# Designing a minibinder against the sensory histidine kinase UhpB

Target, UhpB from Enterobacteriaceae: MYDSVRRLLGRLRPRQLDDLSLEQAVRSLMREMELESRGIVSHLDWRIDEPTLSEGQRVTLFRVCQEGLNNIVKHANASAVTLQGWQQDDRLMLVIEDDGCGLPPGSGQQGFGLAGMRERVKALGGTLAISCTHGTRVSVSLPLRSHHV

Starting minibinder: SEEKARRAAIYARVKEIMGPPSDEKAEKEFIENPEKLRAWLGIVERFYEWRLSLTSSEEEKAEIREKLAGVRELQ

Predicted starting complex, target first:
């Protein structure tokens, strides 16, 4: 039944992500969310060595950014958001953090939500954590040694 | 005004710490809205505090402490 939906999800990543670096794709995504017209100031600090990333890692990090930013736009009533990527030890790190009201219970339940993001990260040997103390922080840690196509 | 010039200098220092914004209008927003600048500095401070708690390398800790001190000076 949902094979076509899964195929369409794969197609959401191919052209822009294939033609752009992950950093460029994330910057484009932040513009498409129209954060400034929503009164949200955004910053991106990207220090990831992209040739070391597998295709699965690239797609997963993009999807985490997309879902995290969607949640902020839909739910957070935030005035600022920061997205940061870096490498530390043998791990790839990504954080999306805002100053809003946090995520409502059950947000992201339909295949692209928090459960879906956690499942994608776990499939790559990583972890996804969410903290809602002073806004929302979505953090991802992936092993760098997973250099598969 | 002098207050706006001070906020522009603060934002210039933050750009040195964090890198350029993804939104080219961000500097104007911060200069015109000091509450947004304060909110953002709070996010950045909490971020570096969190990174410091995860970091074992003393060299990397020193870099993070320097960034954290810079952010705290601006508040």

Every structure here, and every gain or loss in binding, is computed rather than measured.

## Helix 3 and the loops and helices around it

With R46K, Y48R, R51H and K67L in place, the binder is predicted to fall far short of the current lead, the starting design. In the lead, binder R46 lies against target H134, with its backbone hydrogen-bonded to target R137, and binder R51 rests on target W86. Binder Y48 grazes target D45, while binder K67 sits near the like charge of target R47. The mutant has no reliable placement, so any benefit from removing that repulsion cannot be seen.

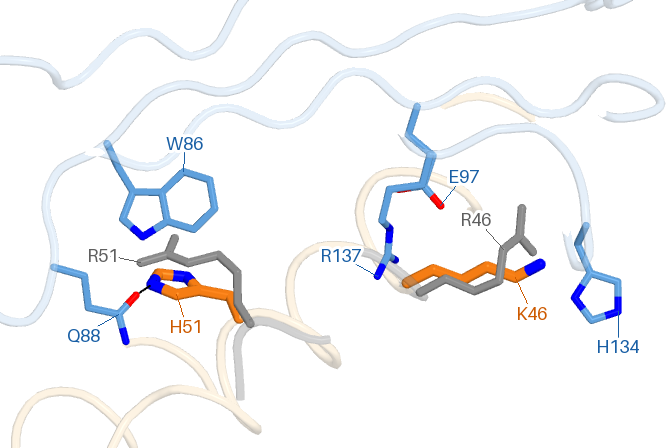
Binder substitutions R51H and R46K near target W86, H134 and R137, with old side chains gray, new ones orange and target residues blue. Here and below, any dashes link polar atoms that lie close in one sampled model; only those that persist from model to model count as bonds in the text.

In the presence of P20V, F30E, R46S and F47W, predicted binding is greatly diminished. Binder F30, on helix 2, covers target V41, and binder F47, on helix 3, meets target Q84, W86 and V95. Glutamate puts a charge at the first site and tryptophan adds bulk at the second. Either could be costly, as could shortening binder R46 or freeing the loop at binder P20, but the model finds no convincing pose.

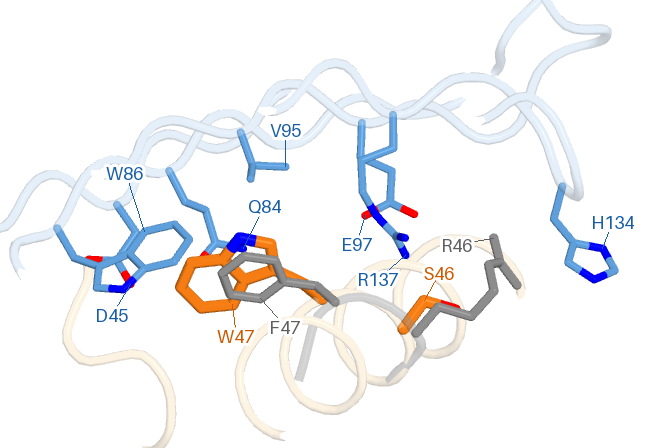
F47W and R46S, overlaid on the lead's pose, near target W86, V95, H134 and R137.

The mutant carrying D23Q, R46N and R51V is likely a looser binder than the current lead. Binder D23 is a loop acid beside target E36, so a neutral glutamine might relieve repulsion. However, the mutant also trades two long arginines for side chains that may not reach target H134 and W86. Its position on the target is uncertain.

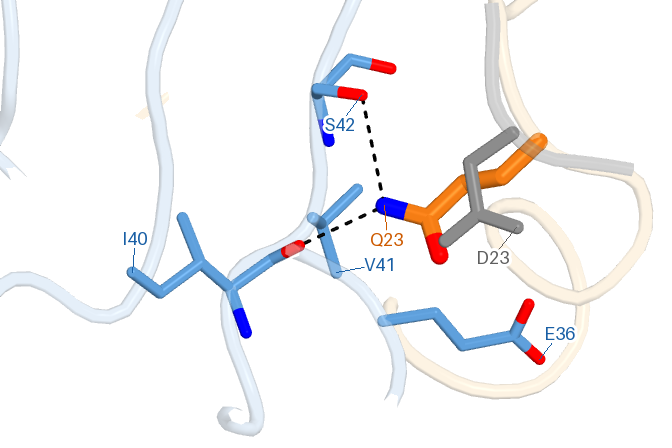
D23Q near target E36, I40, V41 and S42.

For E29W, F30E and I43N, the prediction is poorer binding. Binder E29 and F30 both touch target V41, while binder I43 sits against target A80 and the stretch from E97 to D99. No dependable pose emerges, but polar replacements at binder positions 30 and 43 plausibly weaken two nonpolar contacts at once.

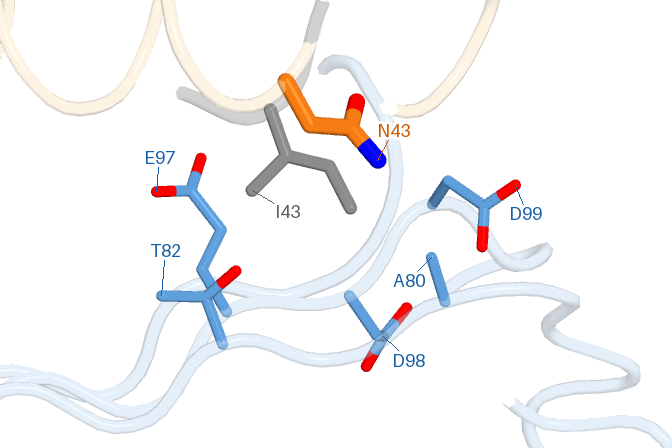
I43N, overlaid on the lead's pose, near target A80, T82 and E97 to D99.

## Helix 3 across the target's strands

The mutant with E29L, A39G, I43L and W50I should bind more tightly than the current lead. The pose shifts. Binder L43 keeps the isoleucine's contacts and adds target V81 and T82, suggesting that leucine, which branches farther from the backbone, fits this surface better. Binder L29 touches target S79 instead of V41, and binder G39 only brushes target D99. The smaller binder I50 retains target W86 and R137 but gives up V95 and S139.

Elsewhere, binder M18 picks up target H43, binder K36 hydrogen-bonds to target S79, and binder F47 leaves target W86 and V95. No single substitution can be credited, and all four carry forward in the new lead.

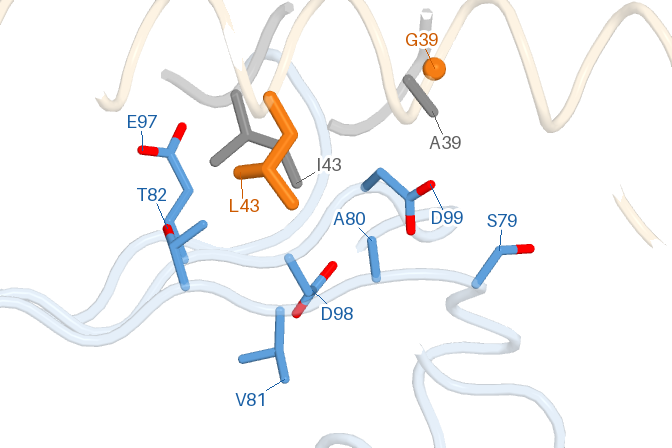
I43L and A39G near target S79 to T82 and E97 to D99.

With D23T, R46V and R51H in place, the binder is expected to underperform the current lead by a wide margin. In the lead's shifted pose, binder R46 forms a salt bridge with target E97, and binder R51 forms another with target D45. Valine and largely neutral histidine are poor stand-ins for these long cations. Their loss may outweigh any relief at binder D23, although the mutant cannot be placed with confidence.

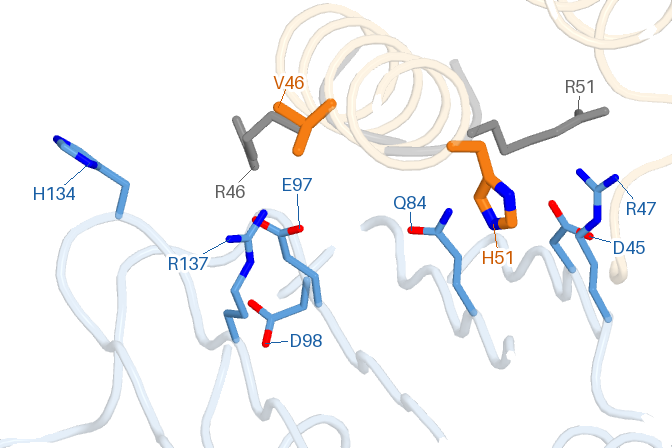
R46V and R51H near target D45, E97, H134 and R137.

In the presence of M18Y, G39F and I50V, modelled binding drops sharply. Binder M18, on helix 1, leans on target H43, and binder I50 contacts target W86 and R137. Binder G39 is close enough to skim target D99 without a side chain, so a phenyl ring there may crowd the interface. With no trustworthy pose, this remains an inference.

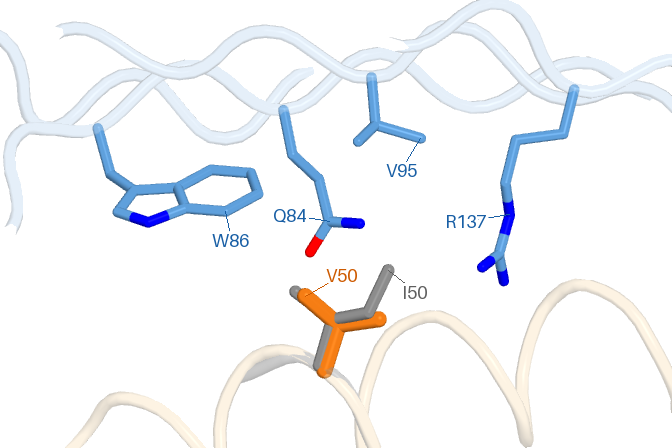
I50V, overlaid on the lead's pose, near target Q84, W86, V95 and R137.

## Helix 2 and its neighbours

The single mutant F30L is likely a looser binder than the current lead. Binder F30 spans target V41 and S79, whereas leucine reaches only S79. The hydrogen bond from binder K36 to target S79 also disappears, as does the packing of binder R46 against target H134. In this setting, the smaller side chain seems to leave V41 less well covered and to loosen contacts farther away.

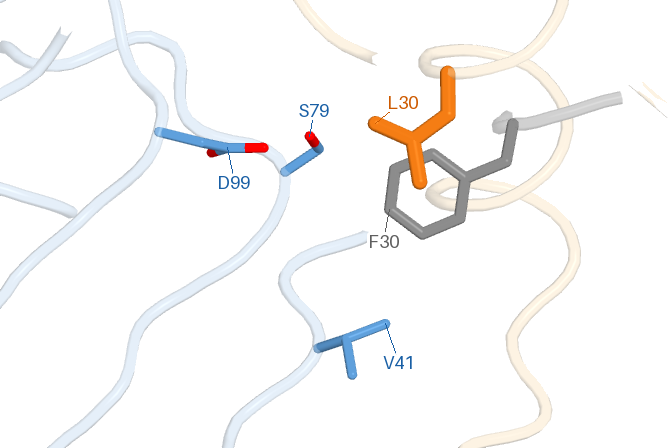
F30L near target V41, S79 and D99.

The forecast for L29F, F30Y, R46A and L54R is much poorer binding. Binder positions 29 and 30, both beside target S79, become bulkier. Alanine at binder position 46 cannot pair with target E97, and arginine replaces the nonpolar binder L54 that lies on target W86. No settled pose is available to separate these effects.

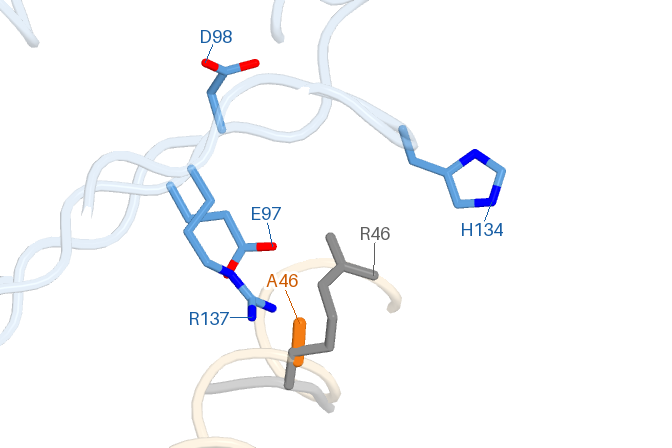
R46A near target E97, D98, H134 and R137.

The mutant with K25S, W40F, L43G and F47E should bind far less tightly than the current lead. Binder K25 is peripheral, but the other three sites are central. Binder W40 covers target V41 and A80, binder L43 lies across the neighbouring strands, and binder F47 meets target D45, T82 and Q84. The mutant's placement is unreliable, but glycine would leave a gap and glutamate would bring an acid close to target D45.

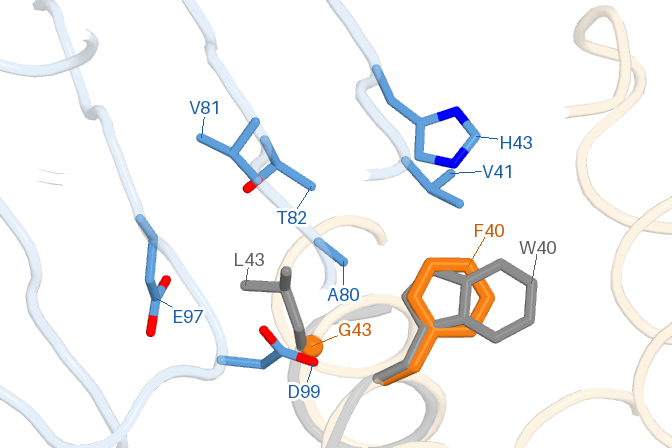
W40F and L43G, overlaid on the lead's pose, near target V41, H43, A80 and T82.

With S22Q, A26S and F30L in place, the binder is predicted to outbind the current lead by a large margin. Binder S22 has no lasting contact in the lead, but the longer glutamine hydrogen-bonds to target R27, including its backbone. Binder S26 keeps the alanine's contact with target V41 and adds a hydrogen bond to target E36. Binder L30 now rests on V41, and binder L29 gains target E36, G39 and V41, though binder I50 loses target W86.

F30L alone is unfavorable, so the gain evidently depends on one or both of its partners, perhaps through repositioning of helix 2. All three substitutions pass into the new lead.

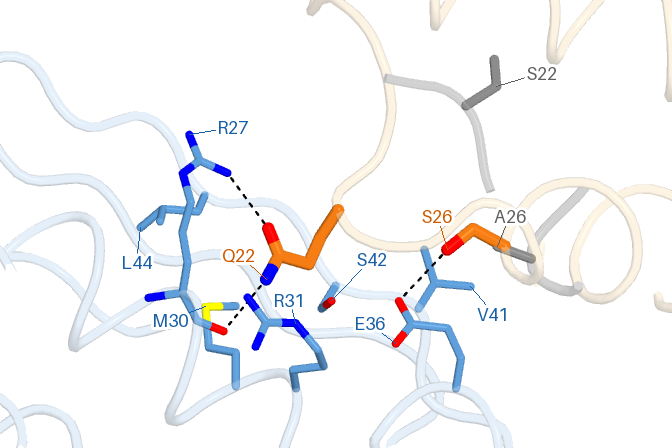
S22Q and A26S near target R27, M30, E36 and V41, with the old binder overlaid on the new pose.

## The two ends of the interface

In the presence of M18S, I50T and S56D, predicted binding is much weaker. Binder S18 exchanges methionine's packing on target H43 for a backbone hydrogen bond. Binder T50 likewise hydrogen-bonds to target R137, where isoleucine packs against both V95 and R137. Binder D56 loses serine's hydrogen bond to target Q88 and approaches the like charge of target D89.

The binder's loop does gain contacts, including P21 with target V41 and a backbone pairing of Q22 with target S42. These apparently fail to repay the lost packing and added repulsion.

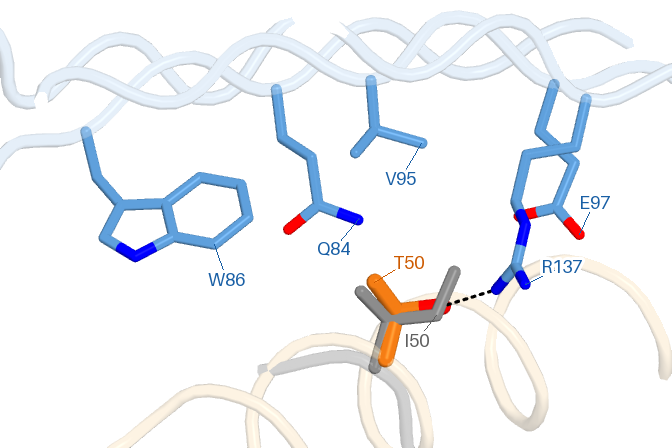
I50T near target W86, V95 and R137.

The mutant carrying D23N, G39E and R46Y is likely far looser than the current lead. Asparagine removes the charge beside target E36, but glutamate at binder position 39 introduces one near target D99. Tyrosine cannot reproduce the salt bridge from binder R46 to target E97. The pose is unresolved, though both helix 3 substitutions look ill suited to this acidic patch.

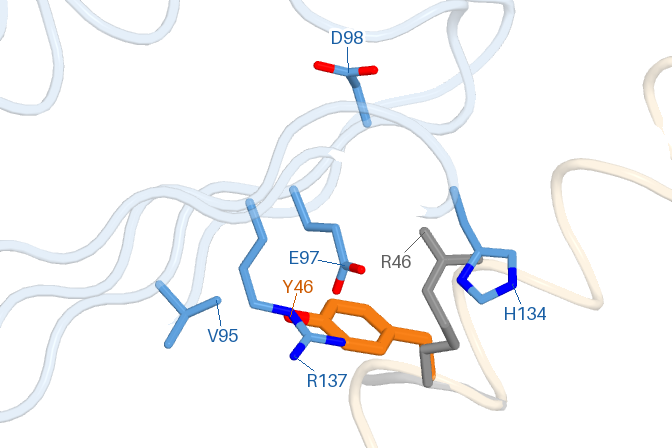
R46Y, overlaid on the lead's pose, near target E97, D98, H134 and R137.

For M18K, Q22M, L30Q and L54V, the computed outcome is far poorer binding. Binder K18, M22 and Q30 make no persistent contacts, whereas their predecessors engage target H43, R27 and V41, respectively. Methionine lacks glutamine's hydrogen-bonding amide, and the other two replacements make nonpolar sites polar. Binder S26 and L29 also release target E36. Since binder V54 still touches target W86, the damage probably lies mainly at the opposite end.

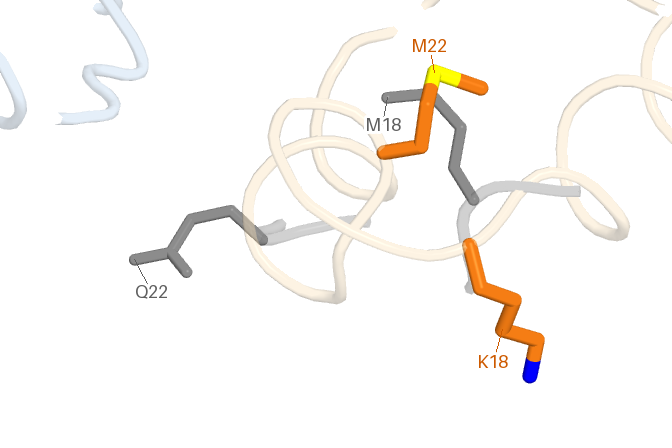
Q22M and M18K, with the old binder overlaid on the new pose and no target residue close enough to be drawn.

The mutant with D23S, R46F and R51Q should bind much less tightly than the current lead. Both binder arginines become neutral, which rules out their salt bridges to target E97 and D45, and no credible pose remains. Each arginine also sits near a positive charge, target R137 or R47, but removing those repulsions and the one at binder D23 seems insufficient compensation.

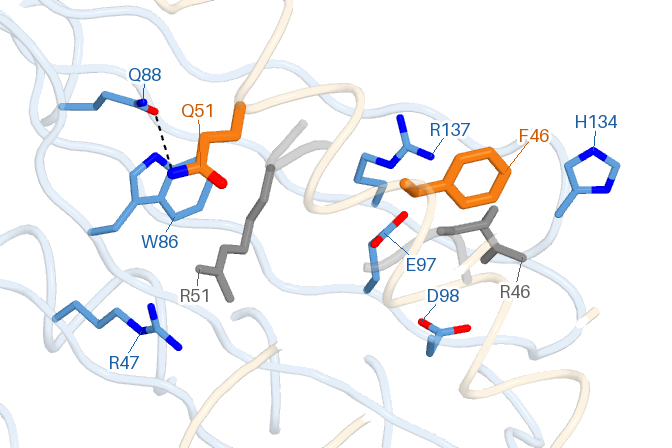
R46F and R51Q near target R47, W86, E97 and R137.

With L37F in place, the binder is predicted to outbind the current lead. Neither leucine nor phenylalanine at this helix 3 position touches the target consistently. Binder P21 gains target V41 and H43, and binder Q22 pairs its backbone with target S42. Meanwhile, binder S26 and L29 lose target E36, and L29 also leaves V41. The ring may act indirectly through the binder's own packing, but the contacts alone do not explain the gain. L37F is retained.

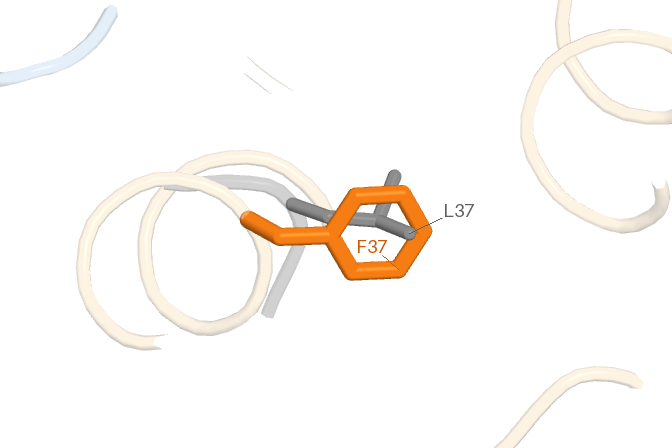
L37F, with no target residue close enough to be drawn.

## The complete interface

The best design carries S22Q, A26S, E29L, F30L, L37F, A39G, I43L and W50I. It is predicted to bind far better than the starting design, with a confidently modelled interface.

Its sequence: SEEKARRAAIYARVKEIMGPPQDEKSEKLLIENPEKFRGWLGLVERFYEIRLSLTSSEEEKAEIREKLAGVRELQ

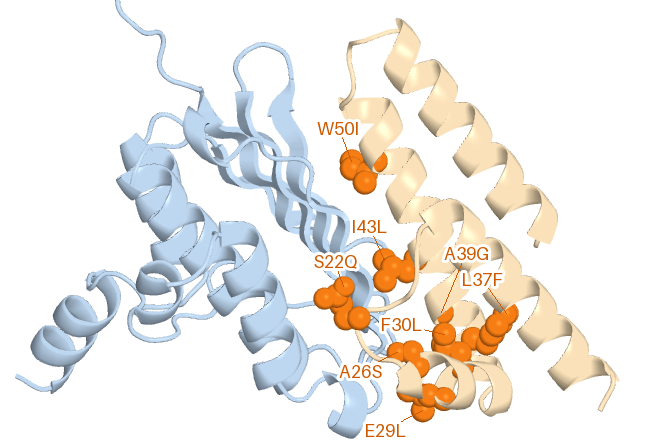
The whole final complex, with the target pale blue, the binder pale orange and side chains that differ from the start as orange spheres.

The predictions favor a binder that lays nonpolar side chains across the target's strands. Binder L43 covers target A80 to T82, flanked by aromatic binder W40 and F47. Binder I50 lies against target R137, and binder L54 meets target W86 and M93. Long positive side chains at binder positions 46 and 51 pair with target E97 and D45. Every mutant replacing either arginine fares worse, although none tests that change alone.

At the other end, the models favor binder M18 and P21 on target H43, and a glutamine at binder position 22 that bonds to target R27 and S42. Small S26 and nonpolar L30 on the binder cover target V41, with leucine at position 30 favored only alongside the substitutions at 22 and 26. Behind the interface, binder position 37 prefers phenylalanine to leucine.

Judging from mutants with several substitutions each, the predictions argue against polar residues at binder positions 18, 30, 43, 47 and 50, large side chains at 39, and an acid at 56. Like charges persist between binder D23 and target E36 and between binder K67 and target R47. Because both binder residues are only ever changed together with R46, the value of neutralizing them remains unknown.